Interviewer: The starting design is a 65-residue minibinder against a DUF2384 domain-containing protein from Sphingobacteriaceae.

The target sequence: MKSLNYNKPDISNFTIASEPEVLYVSSPKLIEFSVSKFELLSKKLLFSQVEWADILHISDRTLQRYIKDSKPFEGLYAEHLQQLDNMANLAIELFVQPEKVKNWLTSSKQVLQHTLNFASLKSFWGVKLISNELGRMAYGVYI

The starting binder: SIKRLRAEANGYRFEAYYDPEKKRVFMRMLDKDGNVVNAWAQPIEDPDESMKDLLKLFIELSLAQ

Computed backbone of the complex, before any changes:
Amino acid sequence: MKSLNYNKPDISNFTIASEPEVLYVSSPKLIEFSVSKFELLSKKLLFSQVEWADILHISDRTLQRYIKDSKPFEGLYAEHLQQLDNMANLAIELFVQPEKVKNWLTSSKQVLQHTLNFASLKSFWGVKLISNELGRMAYGVYI
Amino acid sequence: SIKRLRAEANGYRFEAYYDPEKKRVFMRMLDKDGNVVNAWAQPIEDPDESMKDLLKLFIELSLAQ
């Protein structure tokens, strides 16, 4: 069985660059995450609209527009939401009550060398580490 | 307004370019020899609000093989 690599990448040297023009190869077709699925997810993870916008790296107004217009989330947004939904299902299995899920997700937790909290939900790496910890608590050896 | 970003991670280079006509950010991953080894075209509402974080997500997805 092949597991995902969840070592945190060392992202460095963000810079704003002026042109030159760059030709990009088209990516594969984007996956989608519907507003209906987002509404179901929001019943499992009881975050406010402002908190959800923060997690998704968009403004509250942008998120509101997606919901109002029933505009599906696409690509990286959809992938992020899908990983959050998978995490949420594990969390509900463990804690049962969505209020307890939110309290645990937002509390500061030490897992190995990492502090996991609300901000961890904003990255694939953070969501993966939380999901692994939830899985250990529910089904595996806990240390 | 942000139009292009660069980043490095795990020995790879990453680039993002916003096309205002298409309202998409185009992202690519380059190896040490300059070969494009991954690419992504992402719809985006506002590059100033989201482009840096979208590039971070692309980097994480690309390296999570």
């Amino acid at each position: 069985m092949k597991s995902l690599n969840y070592n945190k990448p060392d992202i460095s040297n963000f810079t704003i660059a002026s042109e030159p023009e760059v030709l990009y190869v088209s990516s594969p077709k984007l996956i989608e995450f519907s507003v209906s699925k987002f509404e179901l997810l929001s019943k499992k993870l009881l975050f406010s609209q402002v908190e959800w916008a923060d997690i998704l790296h968009i403004s509250d107004r942008t998120l509101q527009r997606y919901i109002k217009d029933s505009k599906p989330f696409e690509g990286l947004y959809a992938e992020h939401l899908q990983q959050l939904d998978n995490m949420a299902n594990l969390a509900i299995e463990l804690f049962v009550q969505p209020e307890k899920v939110k309290n645990w997700l937002t509390s500061s937790k030490q897992v190995l060398q990492h502090t996991l909290n609300f901000a961890s939900l904003k990255s694939f790496w953070g969501v993966k580490l939380i999901s692994n910890e939830l899985g250990r608590m529910a089904y595996g050896v806990y240390i | 307004s942000i139009k292009r970003l660069r980043a490095e991670a795990n020995g790879y280079r990453f680039e993002a370019y916003y096309d205002p006509e298409k309202k998409r950010v185009f992202m690519r991953m380059l190896d040490k020899d300059g070969n494009v080894v991954n690419a992504w075209a992402q719809p985006i509402e506002d590059p100033d609000e989201s482009m840096k974080d979208l590039l971070k997500l692309f980097i994480e997805l690309s390296l999570a093989q």

How does the binder sit?

Designer: Every structure and outcome here is a computed view of the interface, not a laboratory measurement. The binder's first strand runs along target residues Ile11 to Ala17, pairing through backbone hydrogen bonds. Its fifth strand lies against target Leu30 and Glu74 to Leu76, and the following loop forms salt bridges with target Arg65 and Lys71. Its helix stretches from target His57 and Ser59 to Pro9 and Phe124.

Interviewer: What do p.Glu8Phe and p.Leu63His in the binder do to binding strength?

Designer: Predicted binding strength decreases. Binder Glu8 hydrogen-bonds to target Ser12 and Asn13, while Leu63 rests on target Pro9. Neither replacement keeps a steady contact, the pose shifts, and the first strand loses contacts with target Ile16 and Ala17. Either swap could be responsible.

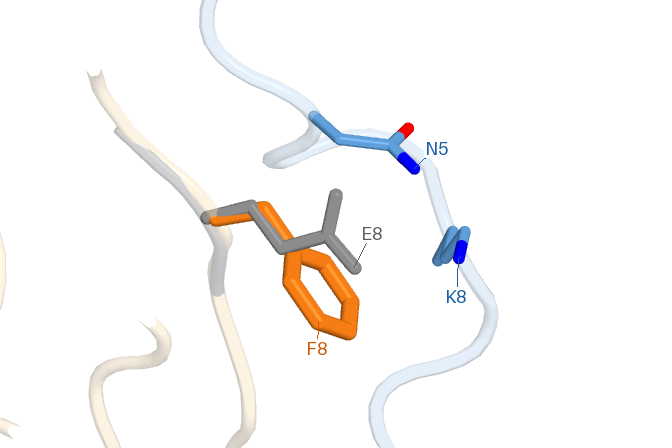
The p.Glu8Phe site near target Asn5 and Lys8, with the old binder laid onto the new pose, the old side chain gray, the new one orange and target residues blue. Only one of the repeated predictions is pictured each time, with dashes for its possible hydrogen bonds; the text follows the consensus of the predictions, so the two can differ.

Interviewer: Do p.Arg4Lys, p.Glu60Tyr and p.Ala64Ser bring stronger binding?

Designer: No, predicted binding weakens sharply, and the mutant cannot be placed reliably. Beforehand, binder Arg4 pairs with target Ala17, and Ala64 only grazes the target. Binder Glu60 hydrogen-bonds to the backbone of target Phe124 and Trp125, a job tyrosine may do poorly, though the three swaps are not separated.

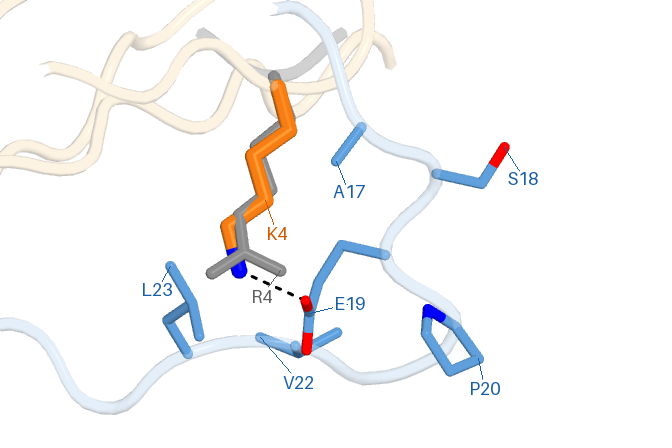
The p.Arg4Lys site with target Ala17 to Pro20, Val22 and Leu23.

Interviewer: After p.Asn10Phe, p.Arg24Ala and p.Pro43His, does the binder attach better?

Designer: No, it is predicted to attach far less well. Binder Pro43 sits against target Leu30 and Glu74, whereas histidine only brushes Glu74. Binder position 24 loses its light touch on target Leu30, and position 10 trades one faint contact for another as the pose shifts. Loosening the patch around target Leu30 may contribute.

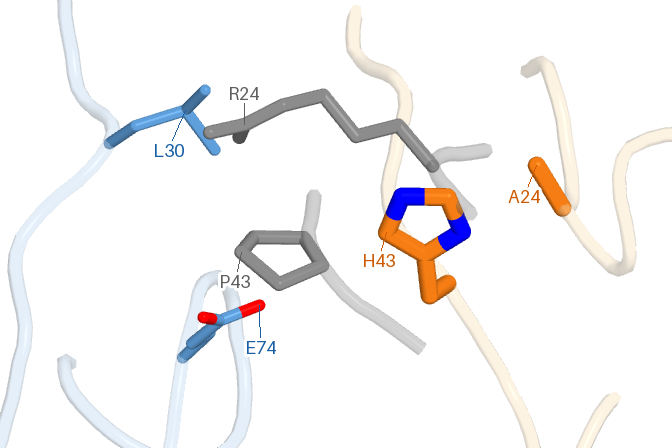
The p.Pro43His and p.Arg24Ala sites with target Leu30 and Glu74.

Interviewer: Is p.Ala39Tyr an upgrade?

Designer: No, a predicted downgrade. Ala39, in a binder loop, touches target Val25, and tyrosine reaches target Ser26 as well. However, backbone bonds to target Thr15 and Ala17 disappear, so fitting the large ring may carry a cost elsewhere.

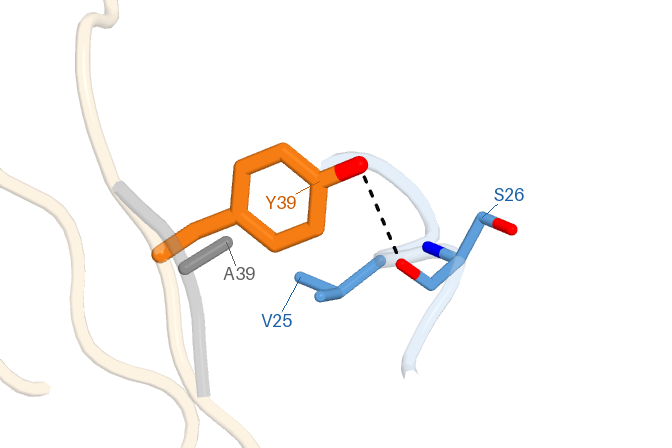
The p.Ala39Tyr site with target Val25 and Ser26.

Interviewer: How does p.Ala39Pro affect the bound state?

Designer: The modelled bound state is stabilised, and this mutant replaces the start as the working design. The contacts don't explain it: proline gives up packing on target Val25 for glancing touches on Ser26 and Pro28, and binder Gln42 loses its bond to target Glu74. Proline restricts the backbone, so it may hold the loop in a useful shape.

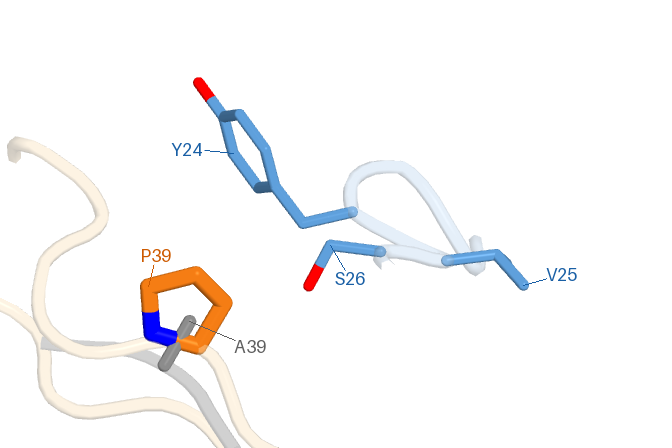
The p.Ala39Pro site with target Tyr24, Val25 and Ser26.

Interviewer: What is the impact of p.Ala9Arg on binding strength?

Designer: It is predicted to fall. Ala9, on the binder's first strand, fits against target Ile11, while arginine reaches target Tyr6 instead. Backbone bonds to target Thr15 and Ala17 also go. In this setting, the long, charged side chain seems to disturb how the strand lies.

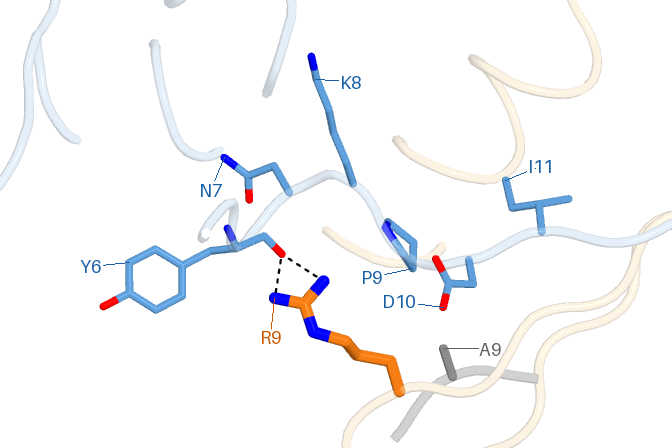
The p.Ala9Arg site with target Tyr6 through Ile11.

Interviewer: Does p.Pro39Val bind more strongly than the working design?

Designer: No, computed binding weakens. Both residues just skim target Ser26 and Pro28, so contacts offer no explanation. The result fits the idea that proline helps through backbone shape.

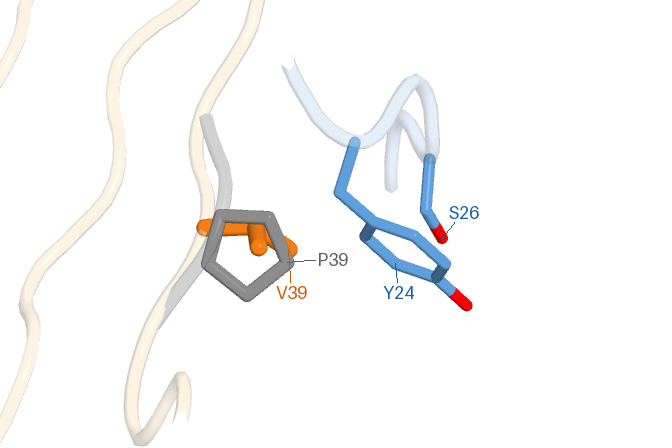
The p.Pro39Val site with target Tyr24 and Ser26.

Interviewer: With p.Ala9Arg, p.Lys56Leu and p.Phe58Tyr together, does it attach better?

Designer: No, it attaches less well in the prediction. Binder position 9 leaves target Ile11 for Tyr6 and Pro9. On the binder helix, position 56 keeps target Ile11 but exchanges Phe14 for Pro9, and position 58 still only brushes target Leu76. The pose shifts, again losing backbone bonds to target Thr15 and Ala17.

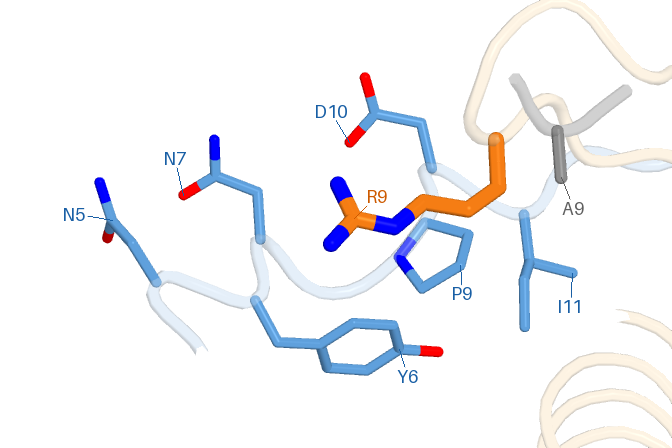
The p.Ala9Arg site with nearby target residues, including Tyr6, Pro9 and Ile11.

Interviewer: Does p.Leu5Lys count as an upgrade?

Designer: More of a sidegrade, as predicted, so the working design stays. Binder Leu5 lies against target Ile16, while lysine finds no steady partner. The pose shifts and sheds backbone bonds to target Thr15 and Ala17, but gains packing on target Pro28 and Leu76. That may compensate, and it shows that losing those bonds does not always mean a worse prediction.

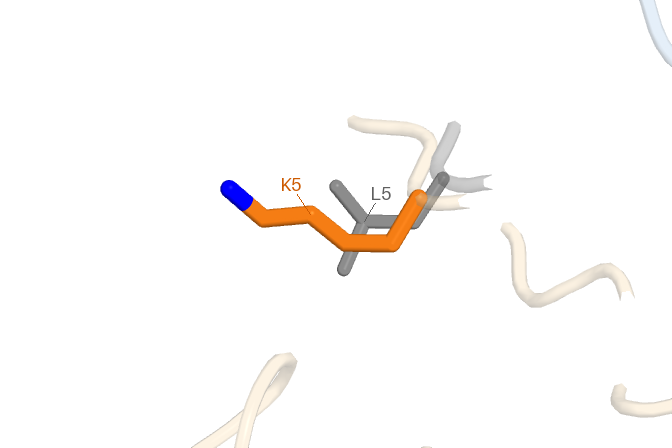
The p.Leu5Lys site, with the old binder laid onto the new pose and no target residue close enough to draw.

Interviewer: What happens to the bound state with p.Gln42Asn and p.Leu63Phe?

Designer: The computed bound state is greatly destabilised. The local contacts don't show why: binder Asn42 keeps glutamine's contacts with target Gly75 and Leu76, and Phe63 still meets target Pro9. Elsewhere, despite some gains, binder Ser50 loses its bond to target His57, and binder Leu54 leaves target Leu76. The shorter amide or the larger ring may alter how the helix seats.

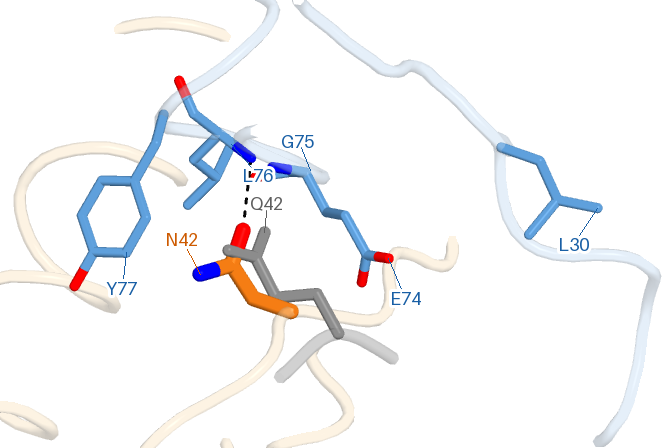
The p.Gln42Asn site with target Leu30 and Glu74 through Tyr77.

Interviewer: How does binding strength respond to p.Ala9Leu, p.Phe26Gln and p.Leu54Ile?

Designer: It drops steeply in the prediction. Binder position 9 moves from target Ile11 to Pro9, and neighbouring binder Glu8 loses its hydrogen bonds. Binder Gln26 still meets target Val25, but offers that greasy side chain a polar partner. Binder Ile54 keeps target Tyr77 and loses Leu76. Any of these could outweigh the contacts gained elsewhere.

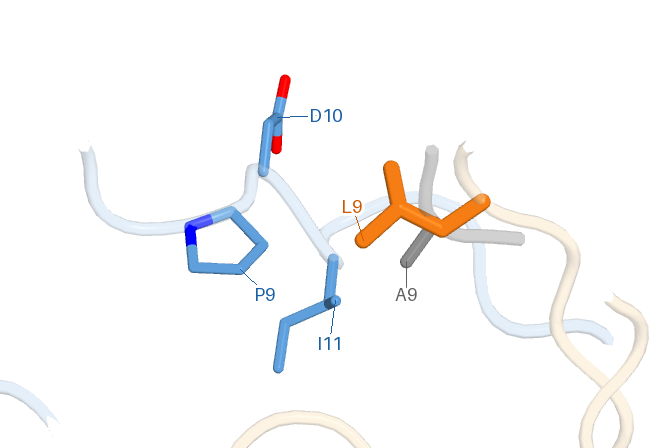
The p.Ala9Leu site with target Pro9, Asp10 and Ile11.

Interviewer: Does stronger binding result from p.Leu5Asn, p.Ala7Val and p.Glu45Ser?

Designer: No, binding is expected to weaken. The pose shifts, and binder positions 5 and 7 lose their packing on target Ile16 and Phe14, respectively. Binder Glu45 touches target Thr62 and forms a salt bridge with target Lys71, whereas short, neutral serine does neither. Both packing and charge pairing suffer, so no single swap takes the blame.

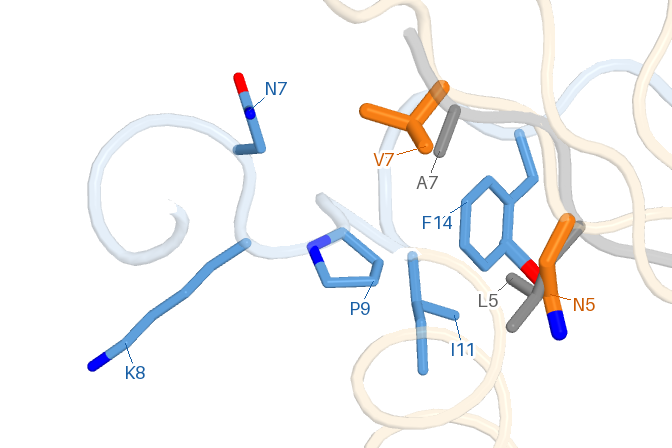
The p.Ala7Val and p.Leu5Asn sites with target residues including Pro9, Ile11 and Phe14, the old binder laid onto the new pose.

Interviewer: Does the binder attach better with just p.Lys56Leu and p.Phe58Tyr?

Designer: Yes, it is predicted to attach better, and both swaps join the working design. Binder Leu56 keeps lysine's contact with target Ile11, though not Phe14, and Tyr58 grazes target Leu76 as phenylalanine does. Leucine may suit that nonpolar patch better, but no added contact explains the gain, and neither swap appears alone. The earlier mutant with this pair differs only by p.Ala9Arg, which marks arginine as the liability there.

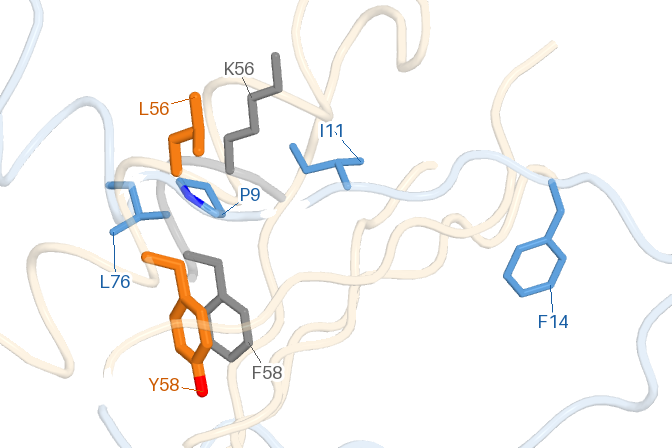
The p.Lys56Leu and p.Phe58Tyr sites with target Pro9, Ile11, Phe14 and Leu76.

Interviewer: Is p.Glu60Phe an upgrade?

Designer: No, a large predicted downgrade, with no dependable pose. Binder Glu60 lies against target Ser123 and Phe124 and hydrogen-bonds to the backbone of target Phe124 and Trp125. A carboxylate can accept bonds from exposed backbone amides, which a phenyl ring cannot match. That likely explains this result and fits the earlier tyrosine mutant too.

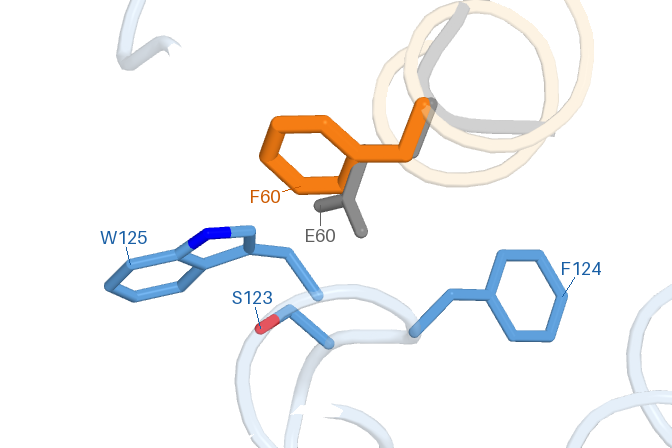
The p.Glu60Phe site with target Ser123, Phe124 and Trp125, the mutant laid onto the earlier design's pose.

Interviewer: How would you characterise the bound state after p.Arg6Lys, p.Ala9Arg and p.Val25Ala?

Designer: It is predicted to be stabilised, and all three enter the working design. Binder Arg6 by now only brushes target Phe14, whereas Lys6 restores backbone pairing with target Thr15 and packing on Ala17. Binder position 25 has no steady target contact either way. Binder Ala9 has already lost its hold on target Ile11, so arginine, lightly touching target Pro9 and Asp10, may have less to disrupt here. Which swap helps remains unresolved.

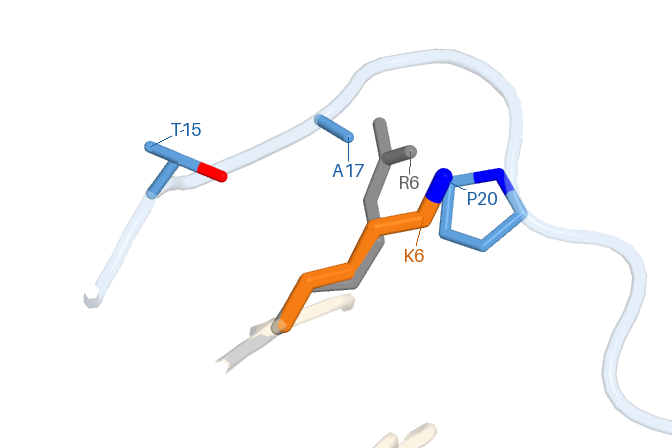
The p.Arg6Lys site with target Thr15, Ala17 and Pro20, the old binder laid onto the new pose.

Interviewer: What do p.Arg4Pro, p.Leu5Phe and p.Ala41Gly do to binding strength?

Designer: Predicted binding strength falls sharply, and no trustworthy pose emerges. The original residues make only light contacts, binder Arg4 and Leu5 around target Thr15, and binder Ala41 with target Ser27 and Leu30. All three sit in strands, where proline removes a backbone hydrogen-bond donor and glycine adds flexibility, so the damage may be to the binder's own sheet.

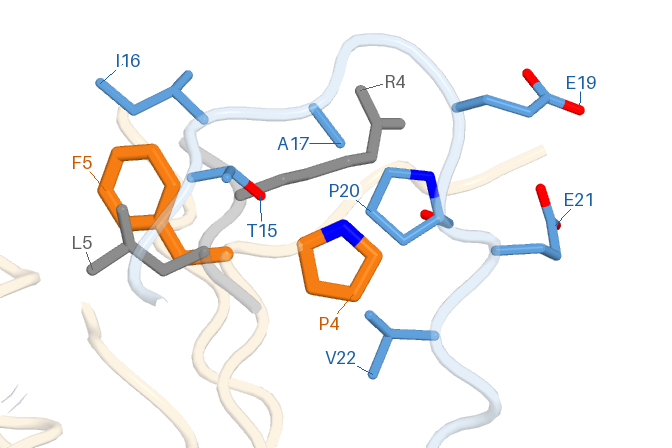
The p.Arg4Pro and p.Leu5Phe sites with target residues including Thr15, Ile16 and Ala17, the mutant laid onto the earlier design's pose.

Interviewer: Which design comes out best overall?

Designer: The one carrying p.Arg6Lys, p.Ala9Arg, p.Val25Ala, p.Ala39Pro, p.Lys56Leu and p.Phe58Tyr. It is predicted to be far better than the start, with a confidently modelled interface.

Its sequence: SIKRLKAERNGYRFEAYYDPEKKRAFMRMLDKDGNVVNPWAQPIEDPDESMKDLLLLYIELSLAQ

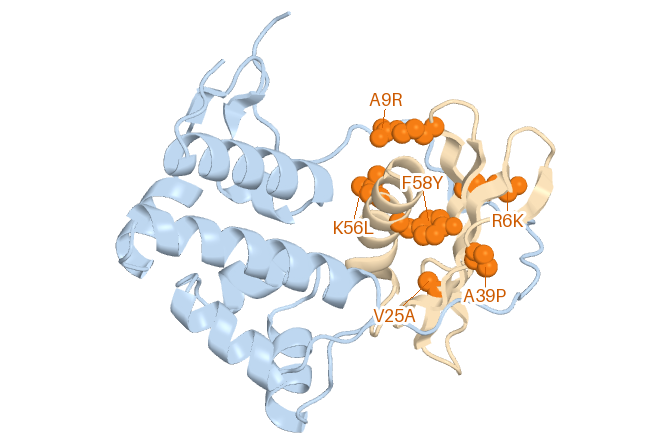
The whole final complex, with the target pale blue, the binder pale orange and side chains that differ from the start as orange spheres.

Interviewer: What does this target want from a binder?

Designer: The predictions favor a helix combining nonpolar packing with polar anchors. Binder leucines 54 to 57 and 61 cover target Ile11, Phe14, Leu76, Tyr77 and Phe124. At one end, binder Glu49 and Ser50 hydrogen-bond around target His57, Ser59 and Thr62. At the other, binder Glu60 bonds to the backbone of target Phe124, and it is the anchor with the clearest support.

They also favor proline at binder position 39, followed by Trp40, Gln42 and Pro43 against target Leu30 and Glu74 to Leu76, and an acidic Glu45 facing target Arg65 and Lys71. On the first strand, binder Lys6 pairs with target Thr15 while small Ala7 meets target Phe14. Apart from positions 39 and 60, these preferences rest on contacts or combined swaps.

The predictions argue against aromatic rings at binder position 60, tyrosine or valine at 39 and, more tentatively, new prolines or glycines within the strands. Arginine at binder position 9 depends on context, and appears best avoided wherever alanine there already fits against target Ile11.